# Designing a minibinder for ribosomal protein bL9

The target is large ribosomal subunit protein bL9 from Shewanella piezotolerans.

Target sequence: MNVILLDKIANLGNLGDQVSVKAGYARNFLLPQGKAVVANAANTEVFEARRAELEAKLAEELAAASARAEKITALEAVVIASKAGDEGKLFGSIGNRDVADAVTAAGVELAKSEVRLPLGALRNTGDFEVEVQLHTEVKAIVKLSVVAED

Starting binder: SLSPEERELLRILRELKRIARKYRGGRRLRRAMRRLARRARRLNERELKDAKMQQFVNMLERIAKSDAEKAQRIMRFAIRFLKYYFREVRRRNQ

In silico complex, binder last:
Amino acid sequence: MNVILLDKIANLGNLGDQVSVKAGYARNFLLPQGKAVVANAANTEVFEARRAELEAKLAEELAAASARAEKITALEAVVIASKAGDEGKLFGSIGNRDVADAVTAAGVELAKSEVRLPLGALRNTGDFEVEVQLHTEVKAIVKLSVVAED
Amino acid sequence: SLSPEERELLRILRELKRIARKYRGGRRLRRAMRRLARRARRLNERELKDAKMQQFVNMLERIAKSDAEKAQRIMRFAIRFLKYYFREVRRRNQ
């Protein structure tokens, strides 16, 4: 099945590329999610009429994400104070929402869905580098300092 | 005894706790937070001149721009932050 891509898709192509894919992949992923349209004359004509708009929109999204990444990178270590025992073990934990709220409070908007904690919630005081995914092509590192409240 | 800047930090902490108990959100919360943020900013500009204190000021300003639920979450975080920061200033001054 031939499709026209409406976005950059890793290992497949760029906006506007016509690519051949397995029909199941197109029907179950690309088409329903709006990531492609069937490659026929009508859709090609519609796509070409909209190409500049789509390219501008995607460039704007990438630029906005990149700008936010620069702001996050420029932040000094974001301090999270939490209740902890004598050995630095937190009474609770610090999850994705807590990180997102701390960064947002520090002045850069961040959603919990953008926070990556591959080893789960943080359970100790210490200094951490937390990866955030701001866009398909944009990642940044948040520097956290988790400290005892008392 | 407490230094002038330490006393002012405690006053700011007490006021933040009071606002958090009194207001859930809305125009009154926003007004109170902007006033408190200006107070905290003046303390930092005149005495502390500290990036950590600037983060706290930013938290207060963010509360003023947030809906009620988000504002309450940030206020709880800001209270914990300021308690920690006060202890740091105390240690630094000893």

All structures and binding effects here are computed, not measured, and may be mistaken.

## Binder helices 3 and 4

The starting binder, our first parent, has no reliable pose and so no contacts to read. What does R62S/Y84M do, shortening a side chain on helix 3 and removing a ring from helix 4?

Result: It is predicted to weaken binding. The pose stays uncertain, leaving no structural explanation.

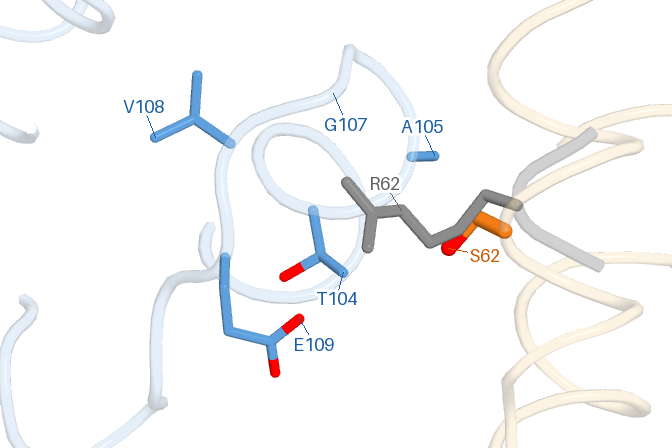
R62S near target T104, A105 and E109, with the old side chain gray, the new one orange and target residues blue. Dashes in these pictures mark polar contacts in a single prediction; the text follows the consensus of the predictions, so the two can differ.

What about K70Y/F77W, which adds aromatic bulk at two sites on helix 4?

Result: The pair is expected to hurt, and the binder still has no settled placement.

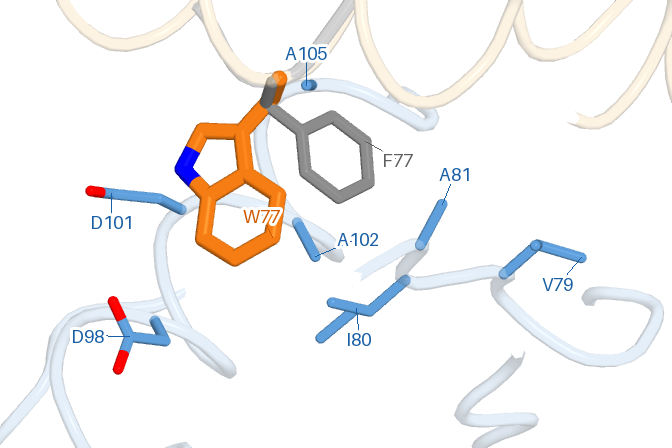
F77W with target V79, D98, D101 and A102.

How does R62N/F81I/R87Y fare, removing two positive charges and exchanging a helix 4 ring for a branched chain?

Result: This variant is predicted to be harmful, with no dependable contacts to say why.

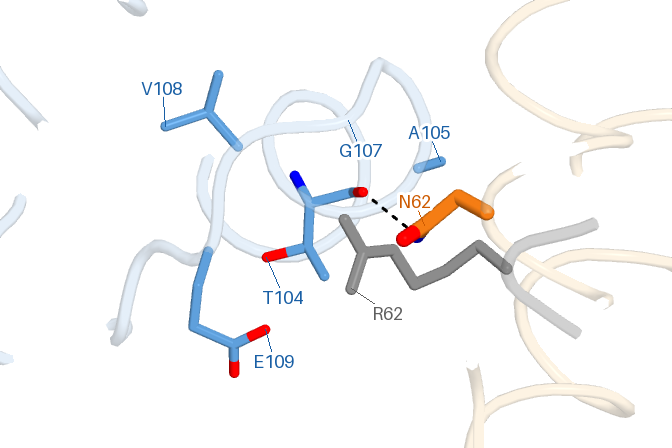
R62N beside target T104, A105 and E109.

And A51R/Q55N/F81L, which adds a charge and shortens an amide on helix 3 while placing leucine on helix 4?

Result: Weaker binding is predicted, again without a trustworthy pose. The starting binder remains the parent.

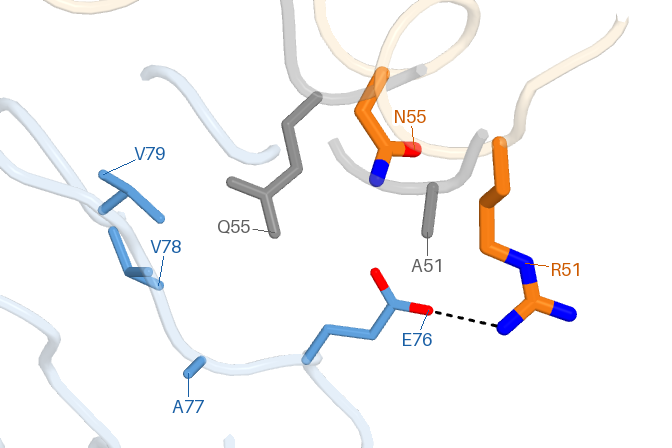
Q55N and A51R near target E76, A77, V78 and V79.

What happens with A51P/R62E/Y84W, which constrains the backbone, reverses a charge and enlarges a ring?

Result: It is predicted to strengthen binding greatly and becomes the parent. In the pose that emerges, binder P51 rests on target E76, and binder E62 on the target's helical T104 and A105. Binder W84 covers target strand residues V79, A81 and V147, plus E149. The broad indole plausibly suits this largely nonpolar patch, though no mutation is isolated. The gain comes despite binder E62 lying near the like-charged target E109.

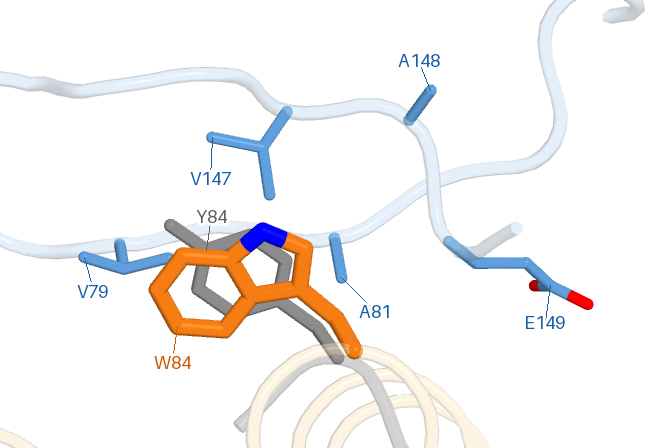
Y84W with target V79, A81, V147 and E149.

## The target's helix and strands

Binder E62 sits on target T104 and A105, binder F77 meets target D98, and binder K83 grazes target E149. What follows from E62N/F77L/K83R?

Result: The variant is predicted to be harmless but no better, so the parent stays. Binder N62 hydrogen-bonds to the target's A105 backbone, binder L77 contacts target D101 and A102, and binder R83 forms a salt bridge with target E149. New contacts need not add up to a gain.

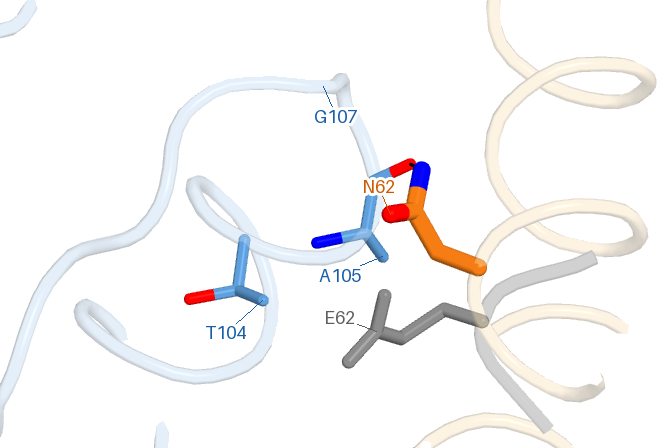
E62N beside target T104, A105 and G107.

Binder F81 and W84 share target V79, while binder R87 hydrogen-bonds to the target's E149 backbone. How does F81Y/W84L/R87K compare?

Result: It is expected to hurt badly, and the pose becomes unreliable. Leucine may cover too little of the strands, or the added hydroxyl may be awkward to bury.

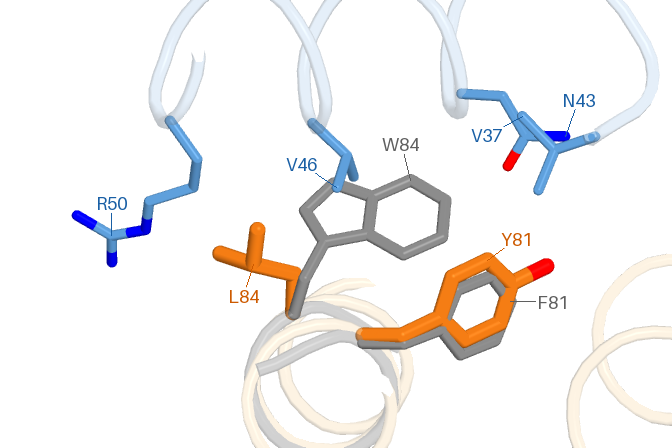
W84L and F81Y, with the parent overlaid on the variant's pose, near target V37, N43, V46 and R50.

Binder R28, on helix 2, makes no lasting contact, whereas binder R80 lies against target A81 and pairs with target E149. What does R28S/R80K change?

Result: Predicted binding is about the same, and the parent is kept. Binder K80 touches both partners without the salt bridge, suggesting that the bridge is dispensable or offset by new contacts elsewhere.

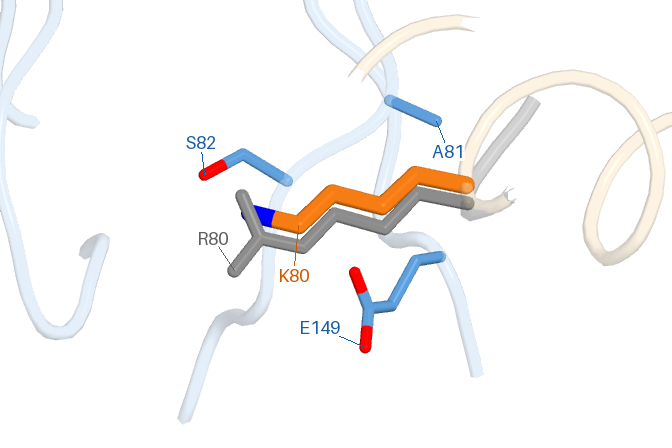
R80K with target A81, S82 and E149.

What if F77H/W84H puts histidine in place of the rings that touch target D98 and the strand patch?

Result: A large loss of binding is predicted, with no credible pose. Histidine is smaller and more polar, probably a poor substitute at one or both sites.

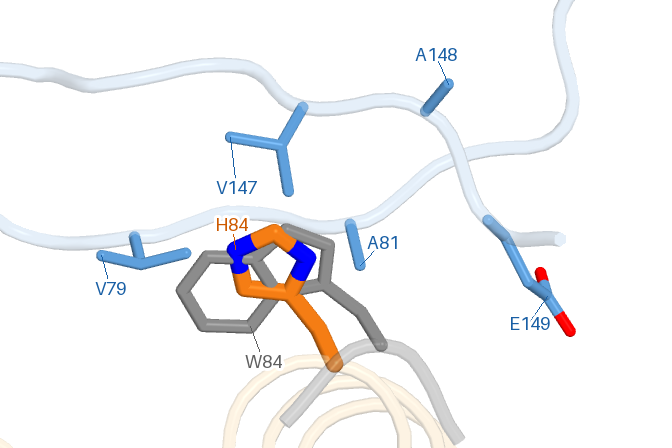
W84H with target V79, A81 and V147.

Binder K17, on helix 1, has no regular partner, binder P51 touches target E76, and binder W84 spans the strands. Where does K17R/P51A/W84Y lead?

Result: It is predicted to weaken binding. Binder A51 only brushes target E76, and binder Y84 keeps target V79 and V147 but loses A81 and E149, so reduced coverage may be the cost. A pose survives with positions 51 and 84 restored to their starting residues, hinting that R62E contributes to the earlier gain.

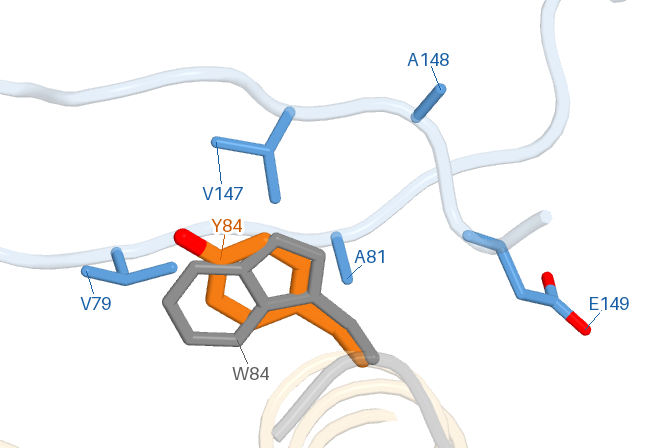
W84Y beside target V79, A81, V147 and E149.

Binder E62 and F77 face the target helix, at T104 and A105 and at D98 respectively, while the binder's loop residue S66 has no stable contact. What about E62N/S66A/F77M?

Result: This combination is predicted to be helpful and becomes the parent. Binder N62 hydrogen-bonds to the target's T104 backbone and carries no charge to repel target E109. Binder M77 lies on target D101 and A102. Since E62N also appears in a neutral variant with leucine at 77, flexible methionine may fit better, though the other mutations differ too.

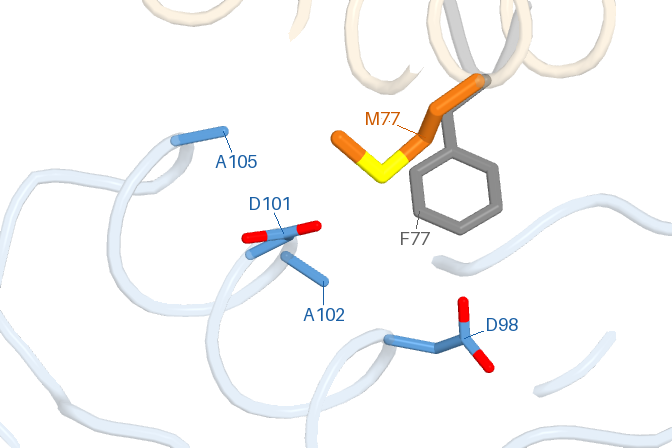
F77M with target D98, D101, A102 and A105.

With binder M77 on target D101 and A102, and binder W84 on target V79, V147 and E149, what does M77Q/W84Y do?

Result: It is expected to hurt. Binder Q77 leaves the target helix and merely skims target I80 and A81, while binder Y84 loses target E149. A polar amide may be unable to reproduce methionine's packing.

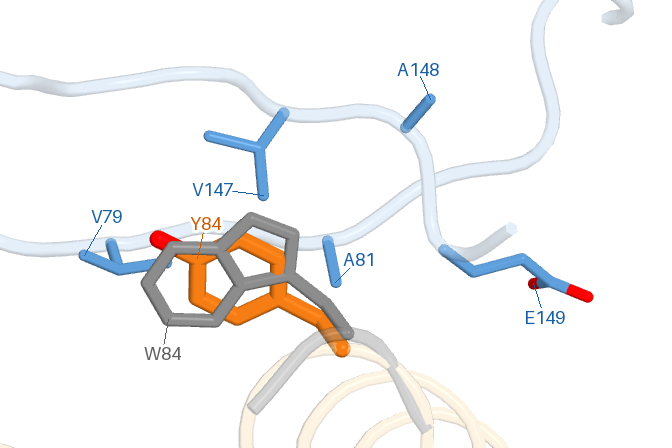
W84Y near target V79, V147 and E149.

Binder N62 hydrogen-bonds to the target backbone at T104, and binder R87 does so at A148 and E149. How does N62T/R87T turn out?

Result: Stronger binding is predicted, and this variant becomes the parent. Binder T62 nestles against target T104 and A105, binder T87 has no persistent contact, and binder W84 regains target A81. Compact packing may matter more than those hydrogen bonds, which compete with water.

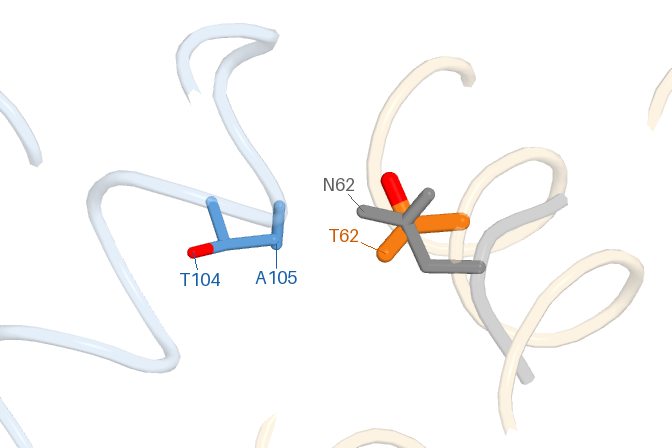
N62T beside target T104 and A105.

## The interface core and its charged rim

Binder Q55 hydrogen-bonds to the target's V79 backbone, binder T62 meets target T104 and A105, and binder R73 pairs with target D101. What comes of Q55L/T62F/R73K?

Result: It is predicted to be very harmful, leaving no reliable pose. Leucine's side chain cannot make the hydrogen bond, phenylalanine may crowd the target helix, and lysine may pair differently. Any of these could contribute.

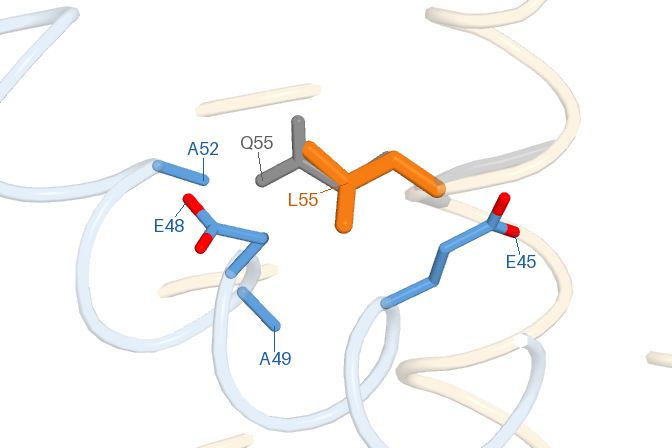
Q55L, with the parent overlaid on the variant's pose, near target E45, E48, A49 and A52.

Binder M77 touches target D101 and A102, binder K83 pairs with target E149, and binder W84 covers the strand patch. What is the effect of M77I/K83R/W84Y?

Result: Binding is predicted to weaken sharply. Binder R83 keeps the salt bridge, but binder I77 loses target A102 and binder Y84 loses target A81. Isoleucine, branched near the backbone, may lack methionine's reach.

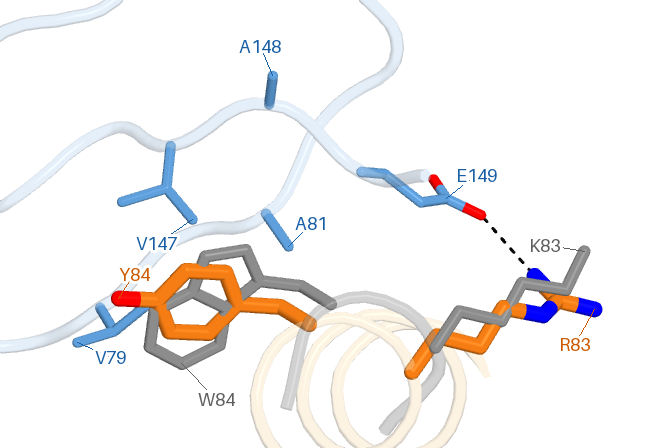
W84Y and K83R with target V79, A81, V147 and E149.

Binder K70 lightly touches target D101, T104 and E109, and binder I74 grazes target D101 and A105. What about K70T/I74H?

Result: The pair is predicted to be harmful. Binder H74 gains a hydrogen bond to target D101, but binder T70 has no lasting partner, and some packing on target V79 and A81 is lost. The new bond perhaps fails to repay those losses.

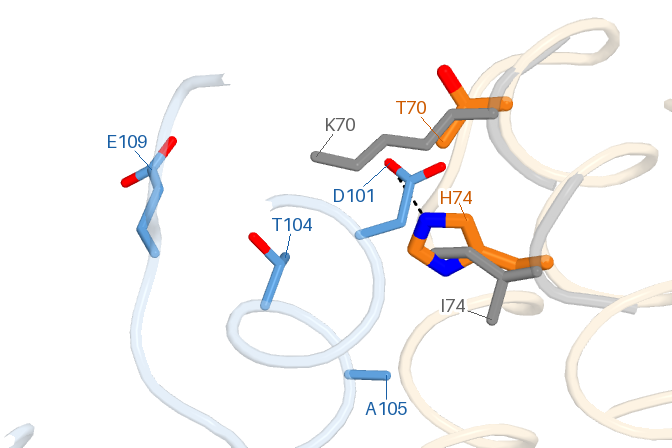
I74H and K70T near target D101, T104, A105 and E109.

Binder L29, on helix 2, has no consistent contact, while binder K83 and W84 meet target E149 and the strand patch. How does L29F/K83R/W84Y fare?

Result: It is predicted to be harmless, and the parent stays. Binder R83 pairs with target E149 despite nearing the target's own K83, and binder Y84 touches target A81 and V147. Tyrosine can thus be tolerated, which points to M77I in the earlier K83R/W84Y variant, unless L29F compensates here.

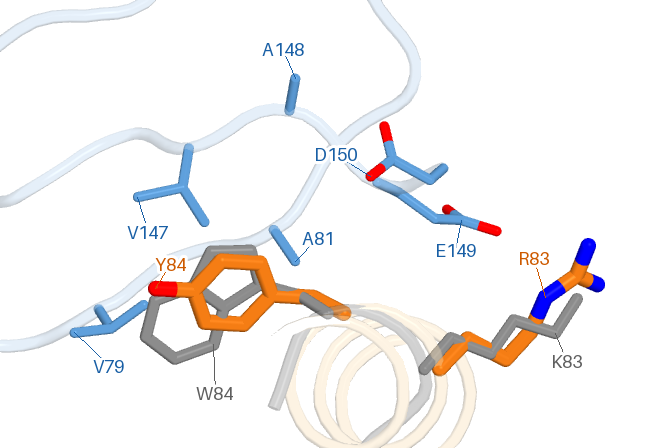
W84Y and K83R beside target A81, V147, E149 and D150.

Binder E47, on helix 2, has no steady partner, binder P51 now just brushes target E76, and binder K70 skims the target helix. What does E47G/P51K/K70R bring?

Result: Little change in binding is expected, and the variant is not kept. Binder K51 forms a salt bridge with target E76, while binder R70 bridges target D101 and E109 and hydrogen-bonds to target T104 and the L110 backbone. Lost packing on target V79, A81 and D101 may cancel these gains.

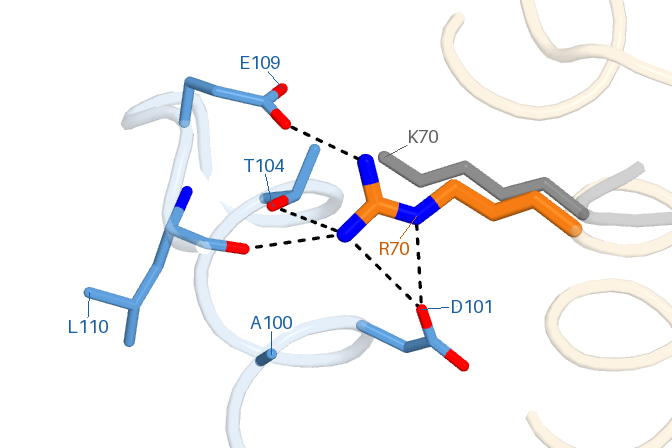
K70R with target D101, T104, E109 and L110.

Binder T62 rests on target T104 and A105, and binder R80 and K83 both pair with target E149. What happens with T62Q/R80F/K83A?

Result: It is expected to hurt severely, and the binder has no dependable placement. Removing both positive partners of target E149 is a plausible cause, although the longer side chain at 62 may also matter.

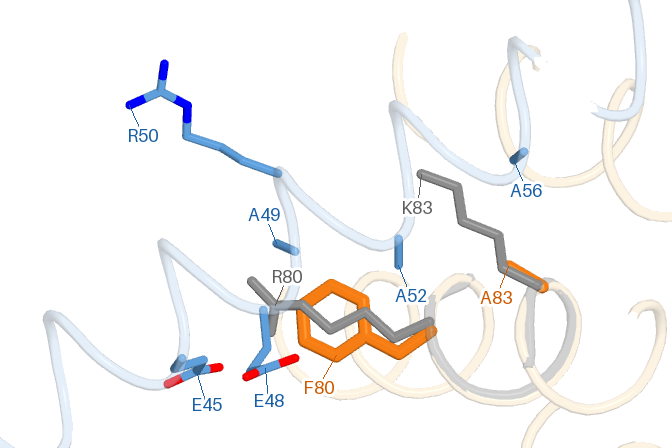
R80F and K83A, with the parent overlaid on the variant's pose, near target E45, E48, A49 and R50.

## The whole interface

The best design carries A51P/R62T/S66A/F77M/Y84W/R87T. It has a confidently modelled interface and is predicted to bind far more strongly than the start.

Its sequence: SLSPEERELLRILRELKRIARKYRGGRRLRRAMRRLARRARRLNERELKDPKMQQFVNMLETIAKADAEKAQRIMRMAIRFLKWYFTEVRRRNQ

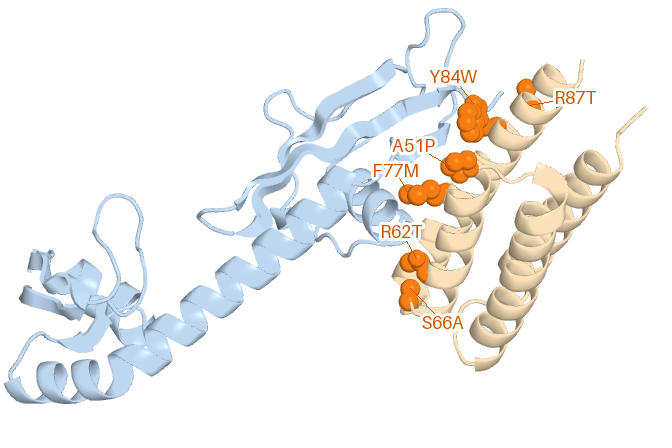
The final complex, with the target pale blue, the binder pale orange and side chains that differ from the start as orange spheres.

What does this target want? On its strands, the predictions favor a broad aromatic at binder position 84 over target V79, A81 and V147, preferably tryptophan, with tyrosine tolerated in one setting. Binder F81 adds nonpolar packing on target V79, and binder Q55 supplies an amide for that residue's backbone.

Against the target helix, they favor compact, neutral threonine at binder position 62 and flexible methionine at 77, with binder M59 on target A105. At the rim, they favor keeping positive partners for the acids: binder R73 for target D101, and binder R80 and K83 for target E149. Binder position 87 needs no arginine.

Because mutations come in groups, the cautions are inferences. The predictions disfavor leucine or histidine at binder position 84, polar residues or isoleucine at 77, bulk at 62, and removing both charges at 80 and 83. Extra salt bridges and hydrogen bonds show no predicted benefit when packing on the strands is lost along the way.